# Mutating a nanobody against a Chitinophaga lipocalin-like domain-containing protein

Target sequence: MKQLVVRTFVTCILLAVTKFSYGFNSADTAFKRLITKEWKLSSYEEKGKKFPPAPQHKEDKMIFYQNNEVKSTDGGKVEYGIWKYDADKKTLTVIDNDSLEETVLKVVKLDEAGCILEYQDPQGGILKMYMLPGKVSSLENK

Starting nanobody, numbered sequentially like the target: QVQLVESGGGLVQAEGSLRLSCLVSGDFFSLGTVGWYRQAPGKQREFVARINSAGNIYYADSVRGRFTISKDNSKKTLYLQMGSLQPEDTAVYYCRLKLLFSYWGQGTQVTVSS

Predicted structure:
């Protein structure tokens, strides 16, 4: 009777621990799963008005990798960097490998259908960048 | 739409000086990193100088001490003061605004004669 109660209690604890572990998956892990794909630049928004990227930037994209690397195509030029996410501030930081410049962006929206990033200017200017998914999942096999 | 227009290029003698200007349209000027790049004939475009939105300044080694980058947020204008110019500084100079992606100007020619 004592061993049967101990076995039942251990089983309940293991199930509860597993359930709590799933319920406490970090916002960093959820963000990482969603952001790690190809994102194509779709439009900008300034002062509530949207406009398309300039013609030389219609093919601009970024590819975020699970190893925290990022590759960007910027007017036909390929650039490499790293990314990090701060879940408390909801900020994405992109660091260029060559220049070491940091770009800090507020994550306004990220889901399977789209990504909206906001550039924060201390002097009050706000730019939103709208990106749409390109390729999905195959990026992790490379 | 964001547009960048460079000016101030021209022909100058070695050891001379030039000031380049880049006017950036829209409100995006203060939001990103602004900088100067140059391309000599037959060469790849190379970094010259930049200022990020926090005001940190960076120079290529080849121009450090001779060139001074500055900006005026109220005028949405980026400047490059070029001193002690050498024939090797001959290039088309481009203005760049970098947010997540870049915007480029059409360039201004700088020619340094010996």
């Amino acid at each position: 009777m004592k061993q049967l109660v101990v076995r039942t209690f251990v089983t309940c604890i293991l199930l509860a621990v597993t359930k709590f572990s799933y319920g406490f998956n970090s916002a960093d892990t959820a963000f990482k799963r969603l952001i790690t794909k190809e994102w194509k630049l779709s439009s900008y928004e300034e002062k509530g008005k949207k406009f398309p990227p300039a013609p030389q930037h219609k093919e601009d994209k970024m590819i975020f990798y699970q190893n925290n690397e990022v590759k960007s195509t910027d007017g036909g030029k390929v650039e490499y960097g790293i990314w990090k996410y701060d879940a408390d501030k909801k900020t994405l930081t992109v660091i260029d490998n060559d220049s070491l410049e940091e770009t800090v962006l507020k994550v306004v929206k990220l889901d399977e259908a789209g990504c909206i990033l906001e550039y924060q200017d201390p002097q009050g200017g706000i730019l939103k960048m709208y990106m749409l998914p390109g390729k999905v999942s195959s990026l992790e096999n490379k | 739409q964001v547009q960048l227009v460079e000016s101030g290029g021209g022909l100058v003698q070695a050891e001379g000086s030039l000031r380049l200007s880049c006017l950036v349209s829209g409100d995006f000027f203060s939001l990103g990193t602004v900088g100067w790049y140059r391309q000599a004939p037959g060469k790849q475009r190379e970094f010259v100088a930049r200022i990020n939105s926090a005001g940190n300044i960076y120079y290529a080694d080849s121009v450090r001490g001779r060139f001074t980058i500055s900006k005026d947020n109220s005028k949405k204008t980026l400047y490059l003061q070029m001193g002690s110019l050498q024939p090797e500084d001959t290039a088309v100079y481009y203005c760049r605004l970098k947010l997540l992606f870049s915007y480029w100007g059409q360039g201004t020619q700088v020619t340094v004669s010996s």

All structures and binding effects described here are predicted by computation rather than measured in the laboratory.

## F28H/L31I

The CDR1 mutant F28H/L31I scores below the starting design, which remains the current lead. In that design, binder F28 rests against target E46, F51 and L127, while binder L31 touches target Y119 and D121 and makes a backbone hydrogen bond to Y119. The mutant cannot be placed reliably on the target. Histidine is more polar than phenylalanine, and isoleucine branches closer to the backbone than leucine, so either could disturb the fit.

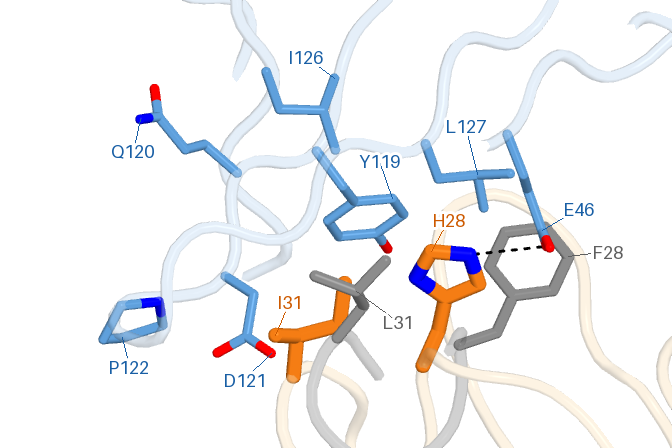
F28H/L31I near target E46, Y119, D121 and L127, with old side chains in gray, new ones in orange and target residues in blue. Here and below, any dashes link polar atoms that lie close in one sampled model; the discussion ignores those that don't recur across predictions.

## L99V/L100I

L99V/L100I, in CDR3, is predicted to be deleterious. Binder L99 lies against target Y119, and binder L100 reaches a hydrophobic patch formed by target M62, V94, L105 and M129. Both replacements are hydrophobic too, yet the mutant's binding mode is uncertain. This suggests that side-chain shape or reach matters in at least one of these positions.

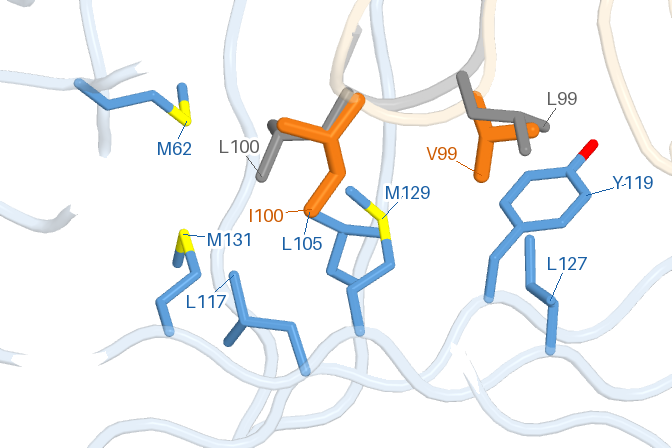
L99V/L100I beside target M62, L105, Y119 and M129.

## F101T

On its own, F101T is predicted to be harmful. The ring of binder F101 in CDR3 sits among target L41, D60, K61, M62 and D74. With threonine there, no dependable model of the complex emerges. A small polar side chain probably cannot replace the broad surface that the ring buries.

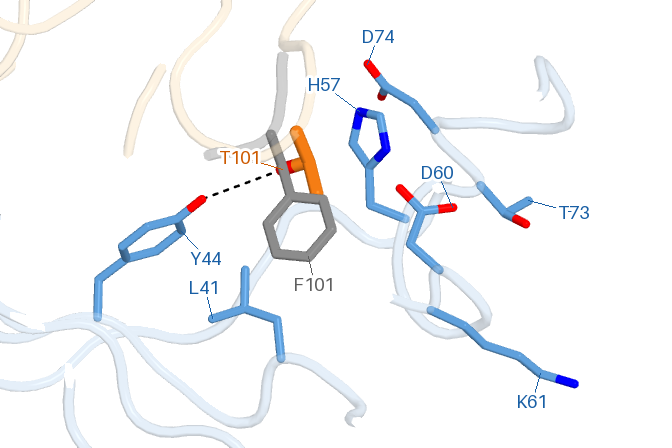
F101T among target L41, D60, K61 and D74.

## L31V/R50G

L31V/R50G scores far above the starting design and becomes the current lead. Binder V31 keeps leucine's contacts with target Y119 and D121, though not its backbone hydrogen bond. In CDR2, binder R50 had touched target S99 and formed a salt bridge with target E101, which glycine only grazes.

The nanobody also shifts. Its framework residue F47 now meets target S99 and E101, and its N52 hydrogen-bonds to the backbone of target E102. Meanwhile, binder K98 loses its salt bridge to target D74, and binder L100 leaves target L105. Removing the long arginine may permit a better overall seating, although the two mutations cannot be credited separately.

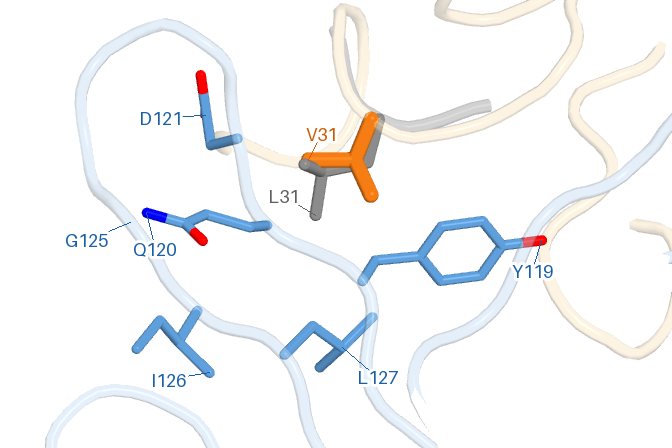
L31V beside target Y119, D121 and L127.

## F28L/T33D

F28L/T33D is predicted to be strongly deleterious, and its position on the target is unresolved. In the current lead, binder F28 contacts target E46 and L127, and binder T33 lies against target E101. Leucine removes the aromatic ring, while aspartate would put a negative charge beside a glutamate. Lost packing and charge repulsion are both plausible causes.

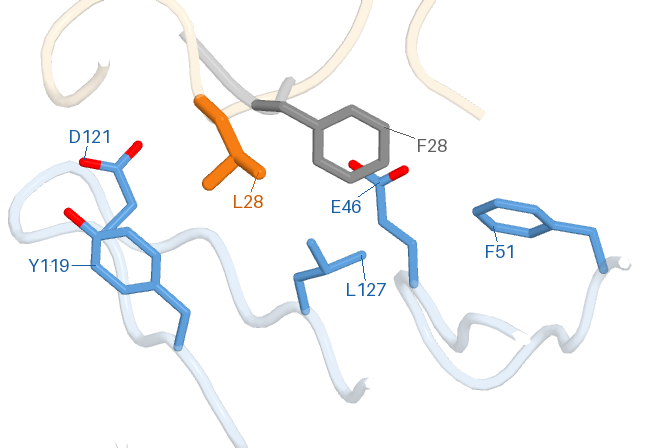
F28L near target E46, F51 and L127.

## A54E/Y103E

The mutant A54E/Y103E is predicted to be beneficial and is carried forward as the current lead. In CDR2, binder A54 had no stable contact, whereas the longer glutamate reaches target V104. In CDR3, binder Y103 had hydrogen-bonded to target Y44 and leaned on H57; glutamate instead hydrogen-bonds to target Q56 and H57. A carboxylate plausibly suits this polar loop, but either mutation may supply the gain. It comes despite the loss of salt bridges from binder D27 to target K47 and from binder K98 to target D96.

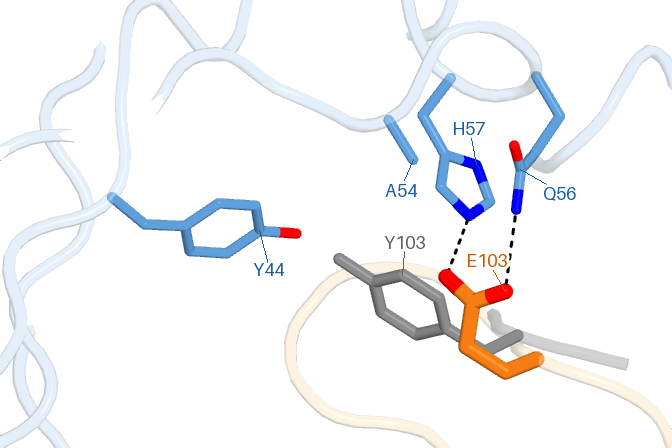
Y103E near target Y44, Q56 and H57.

## S30G/L99I

S30G/L99I is predicted to be neutral, so the current lead stays. Glycine removes the hydrogen bond from binder S30 to target D121. Binder I99 preserves leucine's backbone hydrogen bond to target Y119 and its packing against Y119 and L127, and adds M129. Binder S53 also comes into contact with target Y119. Either these changes matter little, or the extra packing offsets the lost bond.

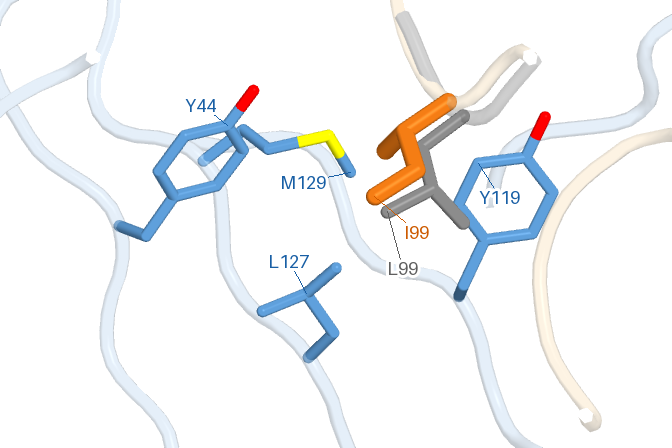
L99I beside target Y119, L127 and M129.

## F28L/F101R

F28L/F101R scores far below the current lead and yields no trustworthy binding mode. It replaces both binder F28, which lies against target E46 and L127, and binder F101, which contacts target L41, H57, D60, K61, M62 and D74. Arginine might seem a match for the aspartates, but a flexible, charged chain may fill this partly hydrophobic site poorly. F28L could also account for the drop.

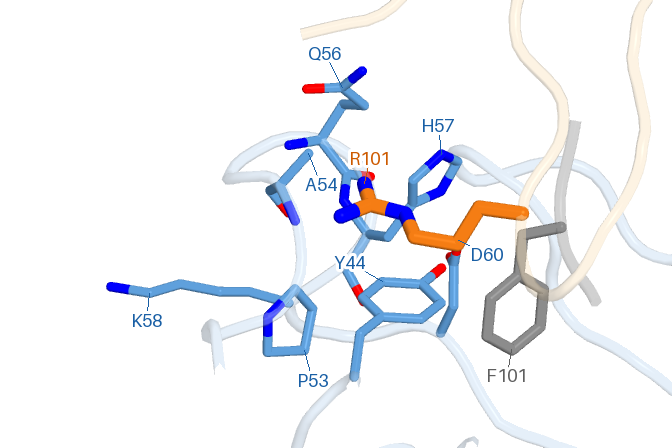
F101R, laid onto the earlier design's pose, near target Y44, H57 and D60.

## V31A/I57Q

V31A/I57Q is predicted to be harmful. Alanine at binder position 31 still touches target D121 but no longer reaches Y119. Position 57 in CDR2 makes no lasting contact as either isoleucine or glutamine. Elsewhere, binder N52 loses its hydrogen bond to target E102, and binder F101 parts from target H57. New contacts, including a salt bridge from binder K98 to target D96, apparently do not compensate. Alanine may be too small here, although an indirect effect of I57Q is possible.

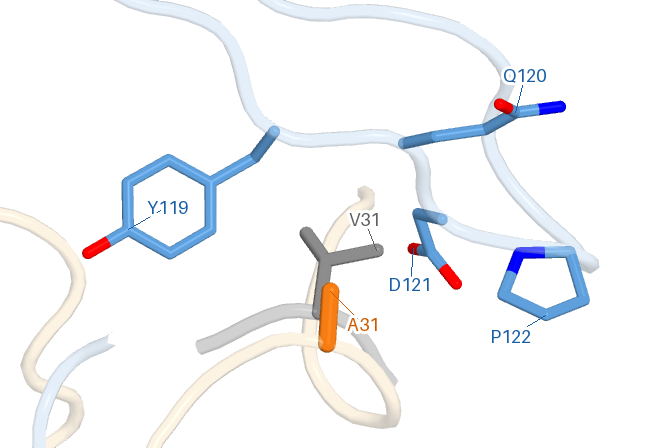
V31A beside target Y119 and D121.

## L99K/F101W

The CDR3 pair L99K/F101W is predicted to be strongly deleterious. Binder K99 stays against target Y119 and L127 and gains a salt bridge to E46, but loses the backbone hydrogen bond to Y119. Binder W101 retains target L41, H57, D60 and D74, while exchanging K61 and M62 for M131, which binder L100 no longer touches. A charge in hydrophobic surroundings or an oversized ring could outweigh the new salt bridge.

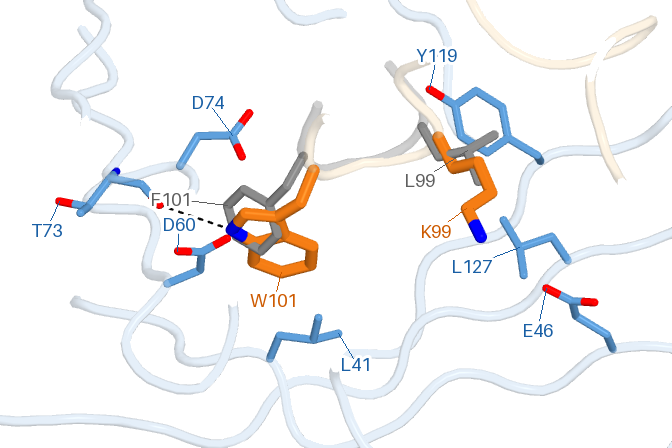
L99K/F101W among target L41, E46, D60, D74, Y119 and L127.

## D27H/E54L

D27H/E54L scores level with the current lead and is not carried forward. Binder D27 in CDR1 sits near the like charge of target E46, whereas histidine touches that glutamate and hydrogen-bonds to it. Binder L54 contacts target V104, just as E54 does. Both changes look chemically favorable, and the contacts do not explain why no gain follows.

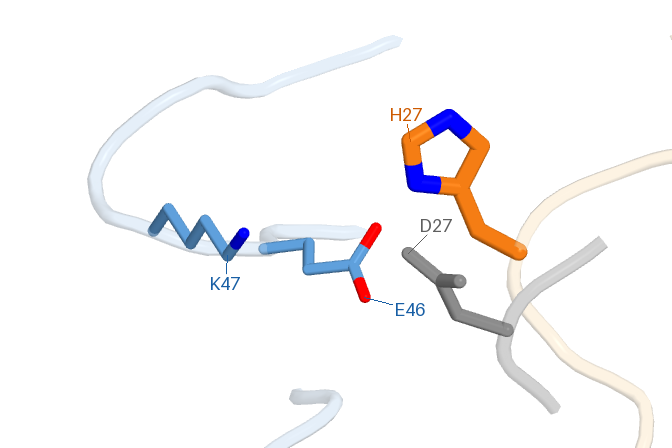
D27H next to target E46 and K47.

## F28R/G50E

F28R/G50E is predicted to be very harmful, with no reliable placement of the nanobody. Arginine replaces the binder ring that rests on target E46 and L127, offering a charge partner for the first but a poor match for the second. Binder G50 only skims target E101, so a glutamate there would add bulk and possible repulsion. Either could unsettle the complex.

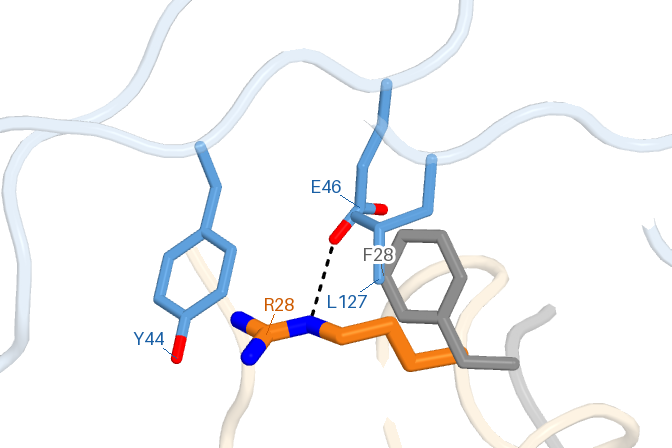
F28R near target Y44, E46 and L127.

## S53L

The single CDR2 mutation S53L scores far below the current lead. Binder S53 makes only glancing contact with target V104. Leucine lies against target Y119 and gains a backbone hydrogen bond to it, while binder F101 loses touch with target H57. These contacts do not account for so large a penalty, though the bulkier side chain may strain the surrounding fit.

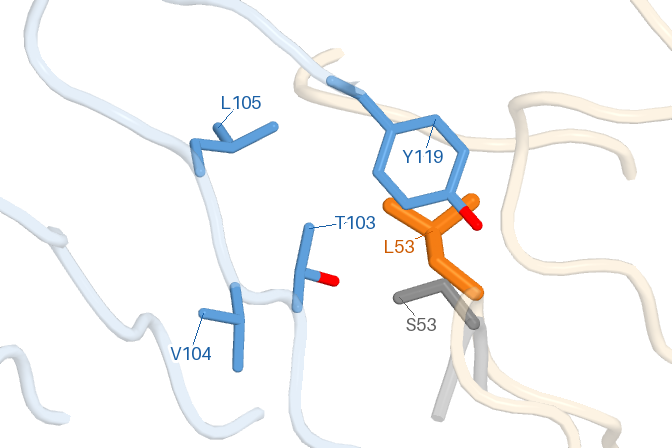
S53L near target V104, L105 and Y119.

## F28K/Y58N

F28K/Y58N is predicted to be highly deleterious. Binder K28 abandons target E46 and L127 for a salt bridge with D121. In CDR2, binder Y58 had covered target L100 and E101 and hydrogen-bonded to the backbone of E102; asparagine bonds to the backbone of target D98 instead.

The nanobody shifts, bringing its R45 against target K77 and its F47 against target D98. Binder S30 loses its bond to target D121, and binder V31 trades target Y119 for Q123. The new contacts seem a poor exchange for those of the two aromatic rings.

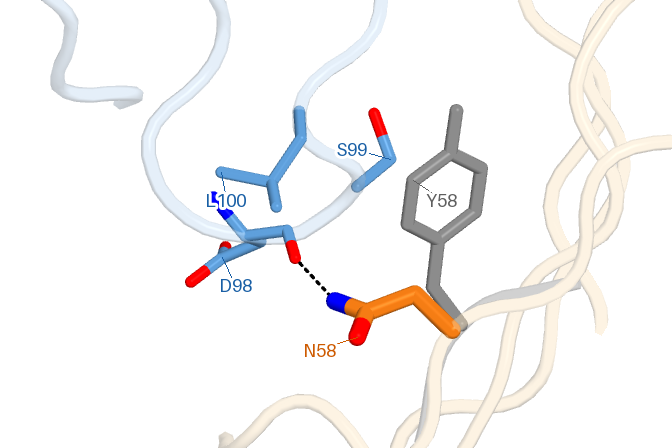
Y58N near target D98, S99 and L100, with the old binder laid onto the new pose.

## N52R

By itself, N52R in CDR2 is predicted to be strongly harmful. Binder N52 hydrogen-bonds to the backbone of target E102, whereas arginine lies against that residue and forms a salt bridge with its side chain. Binder Y58 loses contact with target E101, binder F101 with target H57, and binder E103 its bond to target Q56. A few contacts appear elsewhere, such as binder Q1 with target F51. The short amide probably holds the loop in a register that the longer arginine cannot maintain.

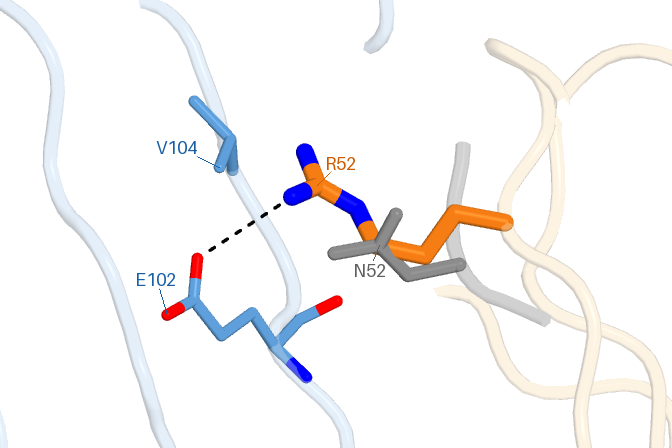
N52R beside target E102 and V104.

## F101Y

F101Y is predicted to be helpful and becomes the current lead. Binder Y101 keeps the ring against target L41, H57, D60 and D74, gives up K61 and M62, and adds a hydrogen bond to the backbone of D60. Binder V31 also gains target L127, and binder S53 gains target Y119. Tyrosine appears to preserve the ring size that suits this site while supplying a polar group for its edge, a combination that threonine, arginine and tryptophan do not offer.

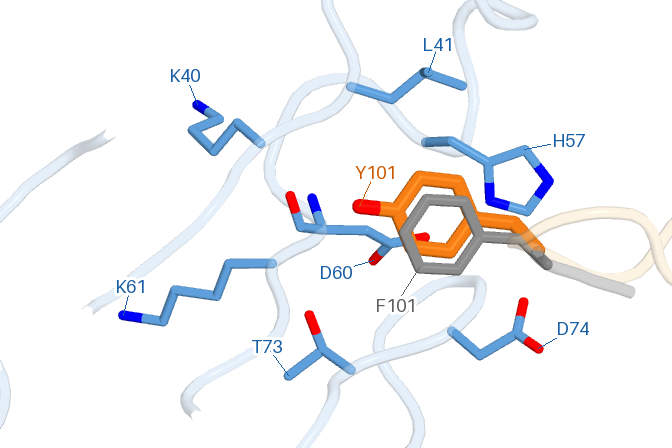
F101Y among target L41, H57, D60 and D74.

## What the predictions favor

The best design is L31V/R50G/A54E/F101Y/Y103E, which scores far above the starting nanobody and has a confidently modelled interface.

Final sequence: QVQLVESGGGLVQAEGSLRLSCLVSGDFFSVGTVGWYRQAPGKQREFVAGINSEGNIYYADSVRGRFTISKDNSKKTLYLQMGSLQPEDTAVYYCRLKLLYSEWGQGTQVTVSS

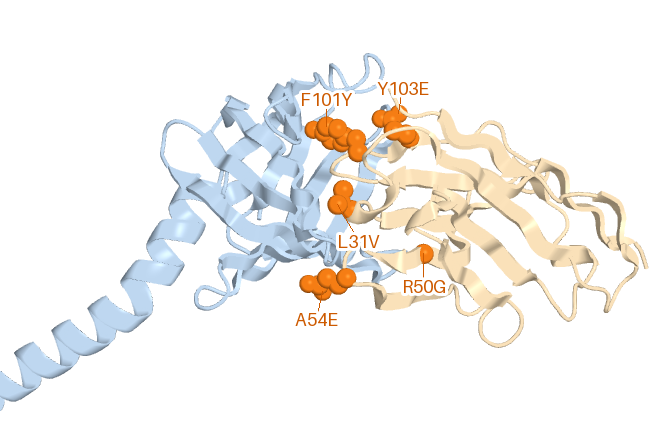
The final complex, with the target in pale blue, the binder in pale orange and side chains that differ from the start as orange spheres.

In CDR3, the predictions favor hydrophobic side chains at binder positions 99 and 100, against target L41, Y119, L127, M129 and M131, with leucine at both in the best design. Position 101 does best as tyrosine, between target L41 and D60. Polar and charged residues complete the loop: binder R96 and K98 pair with target E101 and E79, respectively, while binder S102 and E103 hydrogen-bond around target Q56, H57 and D74.

In CDR1, the favored residues are phenylalanine at 28, against target E46, F51 and L127, and valine at 31, against target D121 and L127. Every mutant replacing F28 scores lower, although each carries a second mutation. In CDR2, the preferred arrangement has glycine at 50, a small serine at 53, and N52 and Y58 bonded to the backbone of target E102, with framework F47 against target S99 and E101. Binder positions 27, 30 and 54 appear more tolerant.

The predictions argue against bulky replacements at binder positions 52 and 53, and against giving up the aromatic rings at 28, 58 and 101. They also discourage trading a good fit for charge pairing, since the mutants that form new salt bridges through binder K28, R52 or K99 all score far below the current lead they come from.